User: The target is the chemotaxis protein CheW from Hyphomicrobiales.

Target sequence: MTHAADQRRGFVTVEIAGQLFGIAIERVREVFAPERITRVPLSGEEIAGVLNLRGRIVTAIDMRVRLGRPRSDPSATRMAIGVEKSHEDFALLVDRPGDVIEMDVSAIEPTPATLDKSWHVFVEGVYRLEDRLMLILDVDRAIGGDELADAA

Starting minibinder: MKKISRSELYKRIQEIFKNAEDLDEFIEKSTELAEENPEVVKKAGEKKSREYIKLVKEFLEER

Computed backbone of the complex, before any changes:
Amino acid sequence: MTHAADQRRGFVTVEIAGQLFGIAIERVREVFAPERITRVPLSGEEIAGVLNLRGRIVTAIDMRVRLGRPRSDPSATRMAIGVEKSHEDFALLVDRPGDVIEMDVSAIEPTPATLDKSWHVFVEGVYRLEDRLMLILDVDRAIGGDELADAA
Amino acid sequence: MKKISRSELYKRIQEIFKNAEDLDEFIEKSTELAEENPEVVKKAGEKKSREYIKLVKEFLEER
């Protein structure tokens, strides 16, 4: 084997409000079905609440709301993607988990100008699958919670 | 009803945290305070929302 390692990255695909997203696999701690989310009404609308994941209290972020889309049907089964930011665990609530894919980094394209500009802050780029476009999620921006590092 | 500042709202939330007997009481009283001050809550940034969630997490861990 004389091939140098390609610049390849793995992604976990998910669906959020009918749109396919990719989450870098090194950012994914686990994929699970959340059982009980305790609502925290005073928190921001994007916060679904908190949940207990194997003894740790984790903040659940509603990705539909994060993207400005209607909440899912309360009876719909949702999935959660466990992620981390600044040594804190979060759960990104998504409509459906998908597959794990591997792709060539050089095939990642810039976010199209036609994408809703309110989504641009959450999307790092796009990857063209056979008949779908996968939006690459900026996990840190999706989690949020700071003033984006600059302000006092 | 007098308007209160964002910092005063969150100071009062801290007082509720200190005095509440359980999570249900904390959430109930902090929600009532928020309903009295909807403009302040609506304008709160994500940082303040996450500070409130930290109190919820601390409550669950301490009590």
């Amino acid at each position: 084997m004389t091939h140098a390692a390609d610049q390849r990255r793995g992604f976990v695909t998910v669906e959020i409000a009918g749109q396919l997203f990719g989450i870098a696999i090194e950012r994914v701690r686990e994929v699970f079905a959340p059982e009980r989310i305790t609502r925290v009404p005073l928190s921001g609308e994007e916060i679904a609440g908190v949940l207990n994941l194997r003894g740790r209290i984790v903040t659940a972020i509603d990705m539909r709301v994060r993207l400005g889309r209607p909440r899912s049907d309360p009876s719909a089964t949702r999935m959660a993607i466990g992620v981390e930011k600044s040594h804190e665990d979060f759960a990104l609530l998504v409509d459906r988990p998908g597959d794990v894919i591997e792709m060539d980094v050089s095939a990642i394209e810039p976010t199209p100008a036609t994408l809703d500009k309110s989504w641009h802050v959450f999307v790092e780029g796009v990857y063209r699958l056979e008949d779908r476009l996968m939006l690459i999620l900026d996990v840190d921006r999706a989690i949020g919670g700071d003033e984006l590092a600059d302000a006092a | 009803m007098k308007k209160i500042s964002r910092s005063e709202l969150y100071k009062r939330i801290q007082e509720i945290f200190k005095n509440a007997e359980d999570l249900d009481e904390f959430i109930e009283k902090s929600t009532e305070l928020a309903e009295e001050n909807p403009e302040v809550v609506k304008k709160a940034g994500e940082k303040k929302s996450r500070e409130y969630i930290k109190l919820v997490k601390e409550f669950l861990e301490e009590r």

Advisor: All structures and binding outcomes here are computed, not measured.

User: What does Lys57Gln do to the binder?

Advisor: It makes a poorer predicted binder, with no reliable pose. Lys57, in the binder's third helix, lies against target Ile57, Val58 and Thr59, hydrogen bonds to Thr59 and forms a salt bridge with Glu88. Neutral glutamine cannot supply that charge pairing, which may explain the loss.

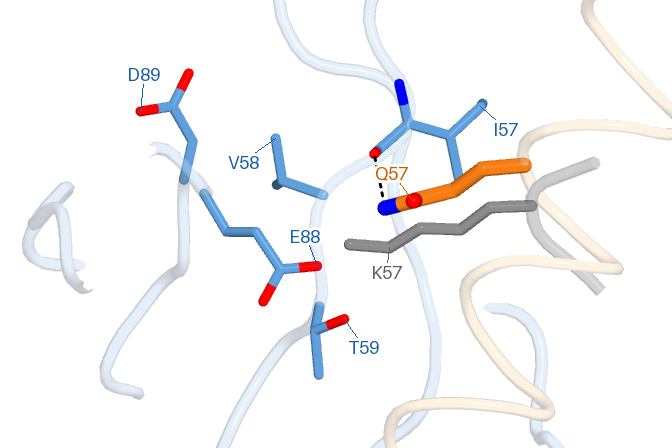
Lys57Gln near target Ile57, Thr59 and Glu88, with the old side chain gray, the new one orange and target residues blue. Only one of the repeated predictions is pictured each time, with dashes for its possible hydrogen bonds; the text follows the consensus of the predictions, so the two can differ.

User: What about Arg50Gln, Tyr52Phe and Lys57Pro together?

Advisor: This mutant is a far poorer predicted binder, and its placement is uncertain. In the parent sequence, Arg50 pairs with target Glu46, and Tyr52 rests on target Val40 and Leu42. The swaps remove two salt-bridging side chains and put proline in a helix, but their effects cannot be separated.

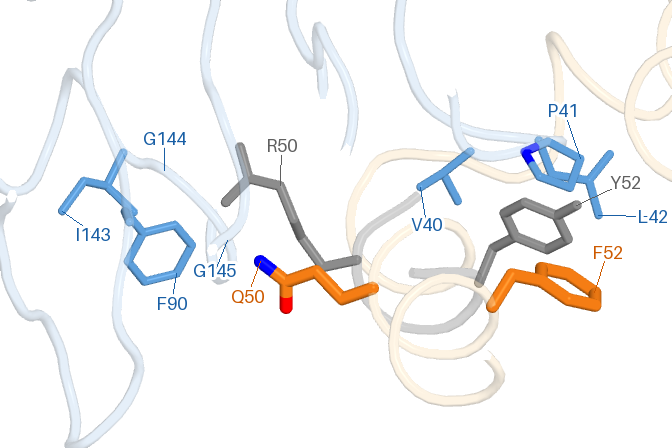
Arg50Gln and Tyr52Phe with target Val40, Leu42 and Gly145.

User: And Glu46His?

Advisor: A poorer predicted binder results, without a dependable pose. Binder Glu46 sits near the target's own Glu46, but also pairs with target Arg66 and hydrogen bonds to the Gly145 backbone. In this arrangement, those attractions may outweigh the repulsion.

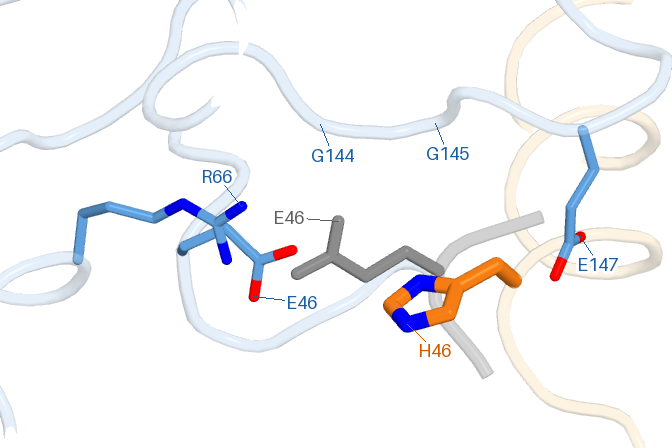
Glu46His beside target Glu46, Arg66 and Gly145.

User: How does Glu46Asp with Arg50Ile and Val56Glu fare?

Advisor: The mutant is a much poorer predicted binder and has no clear pose. It shortens the acid that reaches target Arg66, removes the arginine paired with target Glu46, and puts a charge where Val56 meets the target's nonpolar Val40. Any of these could contribute.

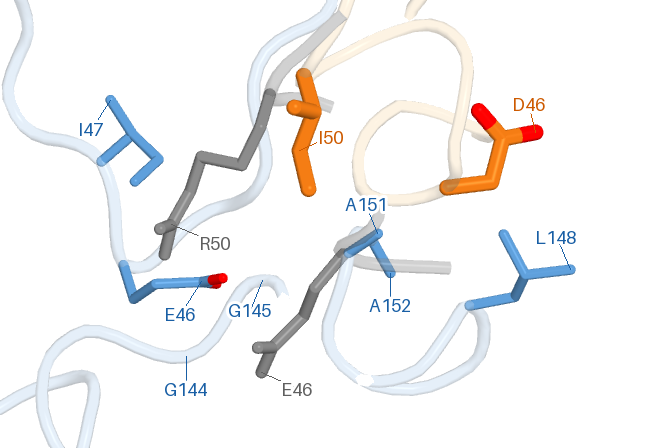
Arg50Ile and Glu46Asp near target Glu46, Ile47 and Gly145.

User: What happens with Lys57Tyr?

Advisor: It too is a poorer predicted binder, with no trustworthy placement. A ring could offer packing against target Ile57 but, like glutamine, brings no positive charge for Glu88.

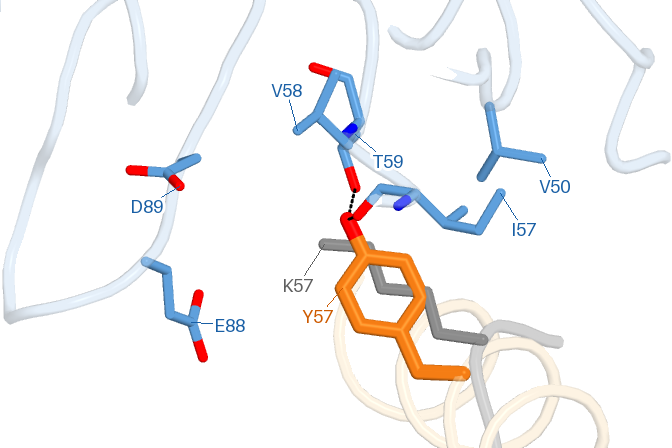
Lys57Tyr with target Ile57, Thr59 and Glu88.

User: And Tyr52Lys?

Advisor: That swap gives a poorer predicted binder whose pose is unresolved. Tyr52 covers Val40 and Leu42 on a target loop, and a flexible, charged lysine probably suits that greasy surface less well.

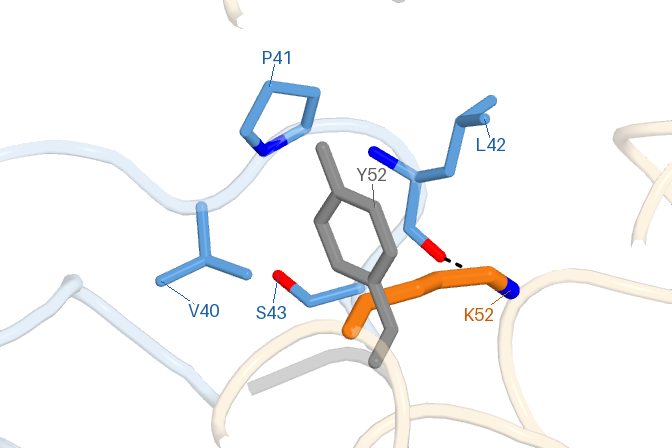
Tyr52Lys beside target Val40 and Leu42.

User: What does Val41Ala do?

Advisor: It yields a better predicted binder and becomes the parent sequence. Val41, in the third helix, presses on target Leu42, whereas alanine only grazes it. The pose shifts: binder Ser30 meets target Pro41, Gly45 makes a backbone hydrogen bond with Leu42, and Arg50 reaches Leu148. Binder Glu46 loses its earlier contacts, attractive and repulsive alike. The smaller side chain may let the target loop settle closer.

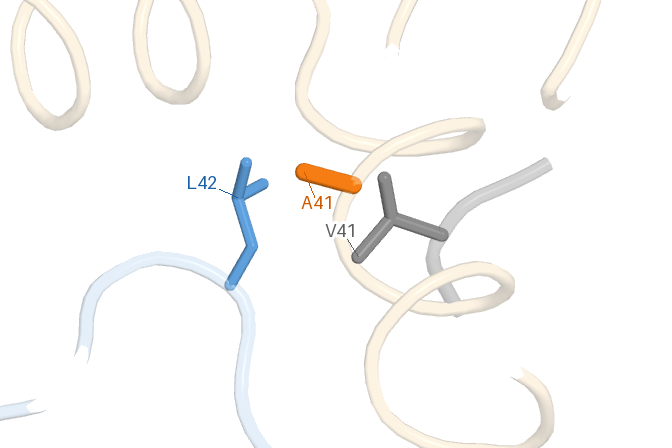
Val41Ala next to target Leu42.

User: What about Val56Ala?

Advisor: This one is a far poorer predicted binder, lacking a reliable pose. Val56 sits against target Val40, and alanine is probably too short to keep that hydrophobic contact.

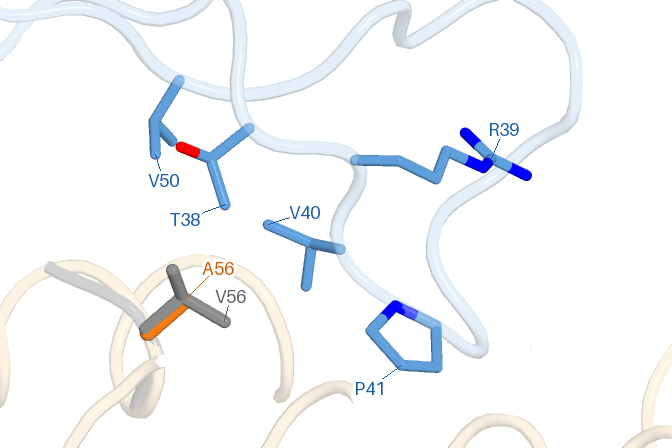
Val56Ala near target Val40 and Val50.

User: How does Thr31Asp turn out?

Advisor: The mutant is a better predicted binder and is the new parent sequence. Thr31, in the second helix, only brushes target Pro41, while aspartate forms a salt bridge with Arg39. That pairing plausibly outweighs the loss of binder Leu60's contact with target Ile57.

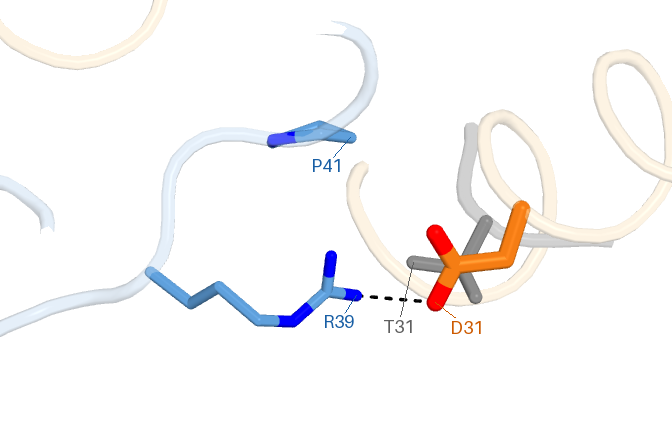
Thr31Asp with target Arg39 and Pro41.

User: And Ser30Met, next door?

Advisor: It is a poorer predicted binder. Serine touches target Pro41, and methionine reaches Leu42 as well. Binder Leu60 regains its contact, but Ile13 comes off Leu42, Phe26 comes off Pro41, and Gly45 loses its hydrogen bond to Leu42. The extra bulk seems to nudge the loop out of place.

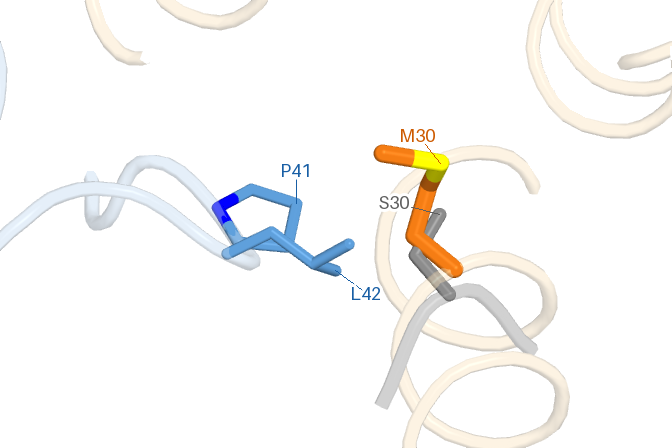
Ser30Met against target Pro41 and Leu42.

User: What does Ile53Val change?

Advisor: It is about as good a predicted binder as the parent sequence, which stays. Ile53, in the third helix, contacts target Val40 and Ile47. Valine keeps only Val40, which apparently suffices.

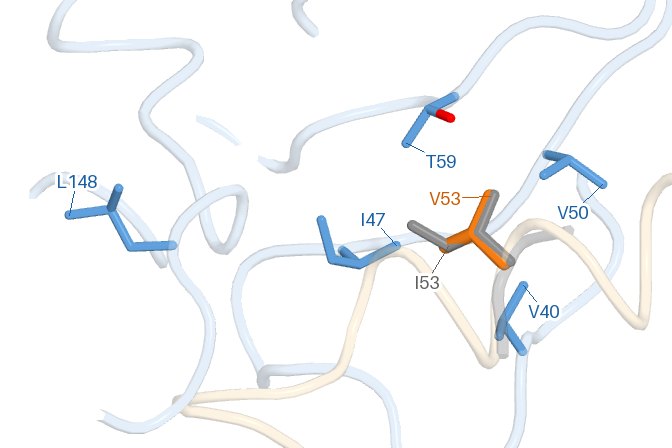
Ile53Val near target Val40 and Ile47.

User: What about Leu23Gln, Gly45Asn and Val56Tyr?

Advisor: Together they make a much poorer predicted binder. Gln23 largely gives up leucine's contact with target Thr38. Asn45 lies against Leu42 and Ser43 but lacks glycine's backbone hydrogen bonds to Leu42 and Gly44. Tyr56 spreads from Val40 onto Thr38 and Val50, while binder Arg50 gains a salt bridge with Glu88 and Ile53 meets Ser43. The lost hydrogen bonds may matter more than these additions, though no swap is isolated.

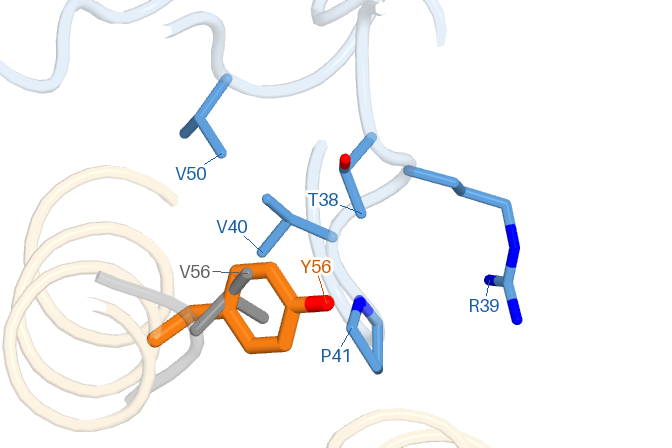
Val56Tyr with target Thr38, Val40 and Val50.

User: And Leu9Asn, Gly45Ser and Lys57Arg?

Advisor: Again the mutant is a far poorer predicted binder. Position 9, in the first helix, only skims target Leu42 either way. Ser45 touches Ser43 but loses glycine's backbone hydrogen bonds. Arg57 touches target Ile57 and bonds to its backbone, yet drops lysine's contact with Val50 and salt bridge with Glu88. The changes at 45 and 57 are both plausible causes.

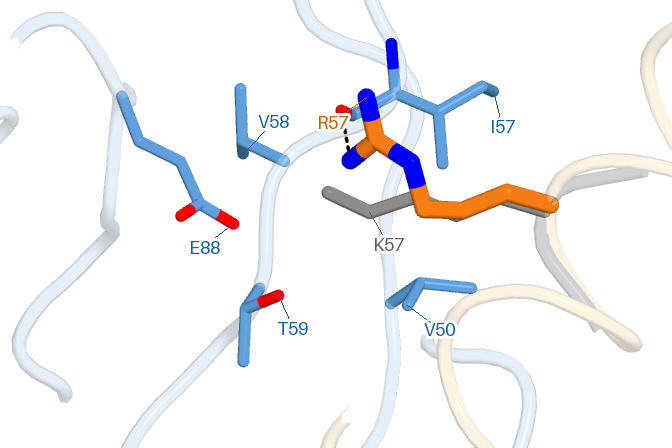
Lys57Arg near target Val50, Ile57 and Glu88.

User: How does Ile53Phe do?

Advisor: It gives a far poorer predicted binder with no convincing pose. The space by target Val40 and Ile47 accepts isoleucine or valine, so a rigid ring is probably too large.

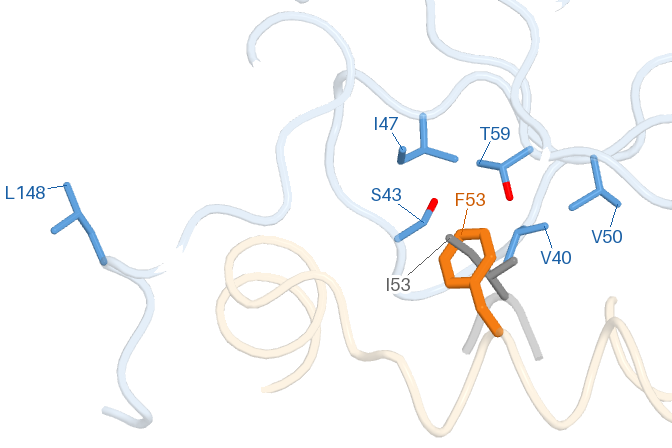
Ile53Phe among target Val40, Ile47 and Thr59.

User: What about Ala44Leu, Glu46Tyr and Val56Leu?

Advisor: The combination is a much poorer predicted binder, and its pose is uncertain. Ala44 and Glu46 make only glancing contact with target Leu42 and Glu147, respectively, while Val56 rests on Val40. All three side chains grow, so crowding is possible, but none can be singled out.

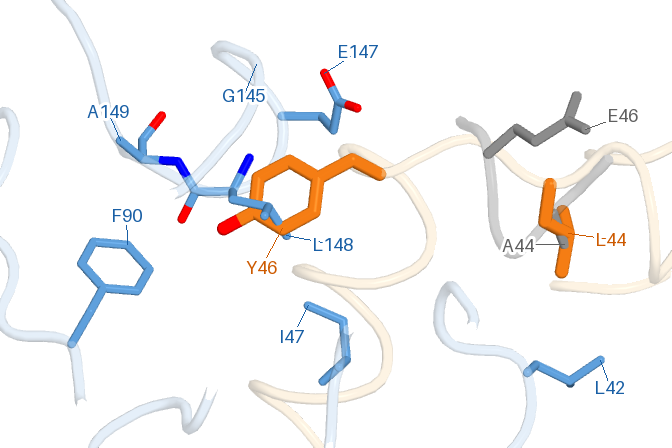
Glu46Tyr and Ala44Leu, laid onto the parent sequence's pose, near target Leu42 and Glu147.

User: And Glu46Lys alone?

Advisor: As a predicted binder it is essentially unchanged, and the swap is not kept. Glutamate hardly reaches target Glu147, and lysine has no lasting contact. Unlike when histidine was tried, this position no longer pairs with target Arg66, which probably explains the tolerance.

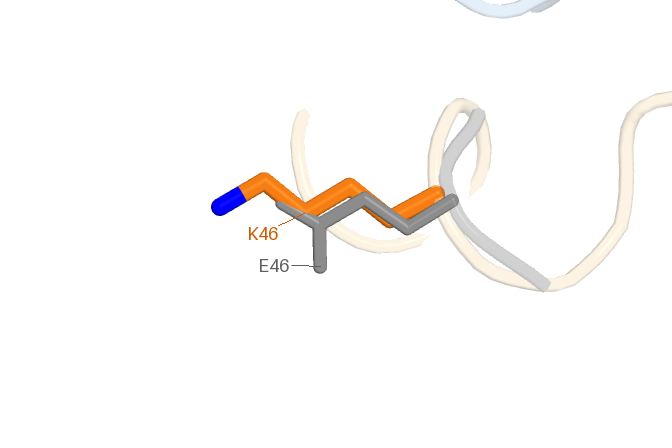
Glu46Lys, with no target residue close enough to draw.

User: What does Ile53His do?

Advisor: It produces a far poorer predicted binder. Histidine keeps target Val40 and Ile47 and adds Val50 and Thr59, and binder Arg50 pairs with Glu88. However, Gly45 loses both backbone hydrogen bonds and Ser49 leaves target Ser43. As with phenylalanine, the ring seems too bulky, here perhaps levering the helix off the loop.

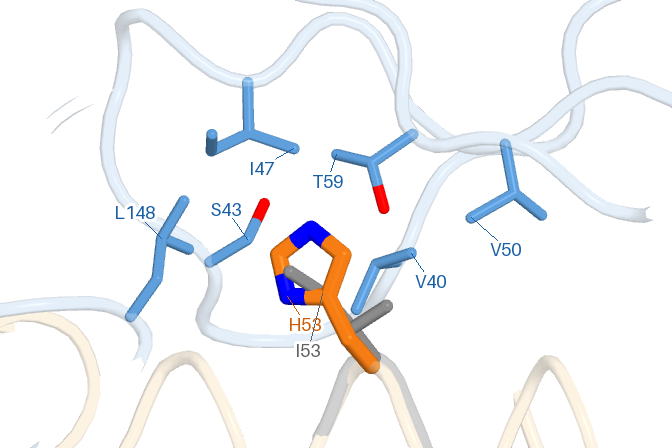
Ile53His with target Val40, Ile47, Val50 and Thr59.

User: What about Lys2Pro, Arg50Tyr and Glu51Lys?

Advisor: This mutant is a better predicted binder and becomes the parent sequence. Arg50 touches target Glu147 and hydrogen bonds to the Ala149 backbone, whereas Tyr50 has no persistent contact. Neither do positions 2 and 51, before or after. Binder Leu60 returns to target Ile57, but the contacts do not clearly explain the gain or tie it to one swap.

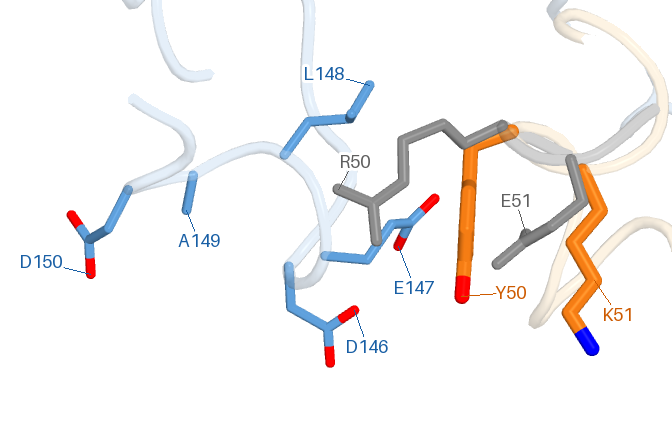
Arg50Tyr and Glu51Lys near target Glu147, Leu148 and Ala149.

User: Which design is best overall?

Advisor: The one carrying Lys2Pro, Thr31Asp, Val41Ala, Arg50Tyr and Glu51Lys. It is a far better predicted binder than the starting design, and its interface is modelled with confidence.

Final sequence: MPKISRSELYKRIQEIFKNAEDLDEFIEKSDELAEENPEVAKKAGEKKSYKYIKLVKEFLEER

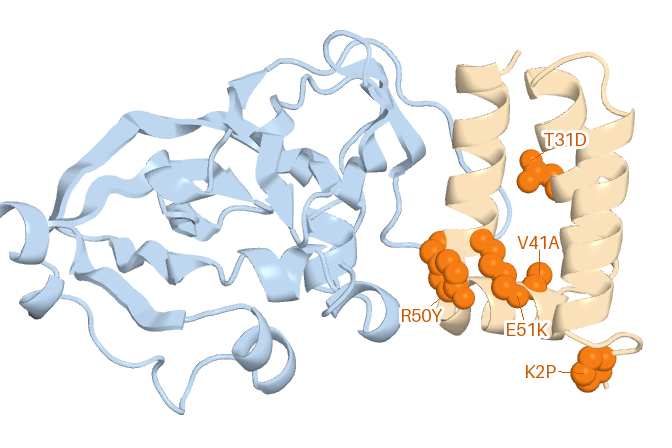
The final complex, with the target pale blue, the binder pale orange and side chains that differ from the start as orange spheres.

User: What does this target want from a binder?

Advisor: The predictions favor a close, mostly hydrophobic fit around the target loop from Thr38 to Gly44. Binder Ile13, Ala34 and Tyr52 surround Leu42, while Phe26, Ile27 and Ser30 meet Pro41, and Leu23 touches Thr38. Small residues suit the tight spots: serine at 30, alanine at 41 and probably glycine at 45, which, like Ser49, hydrogen bonds to the loop's backbone. Target Val40 is best met by valine at 56 and isoleucine or valine at 53.

Two charge pairs flank this core, binder Asp31 with target Arg39 and binder Lys57 with target Glu88, and binder Leu60 covers target Ile57. Positions 46 and 50 need no steady contact in the final pose.

The predictions argue against rings at 53, methionine at 30, lysine at 52, alanine at 56 and losing the lysine at 57. They also disfavor added contacts that cost the backbone hydrogen bonds to the target loop.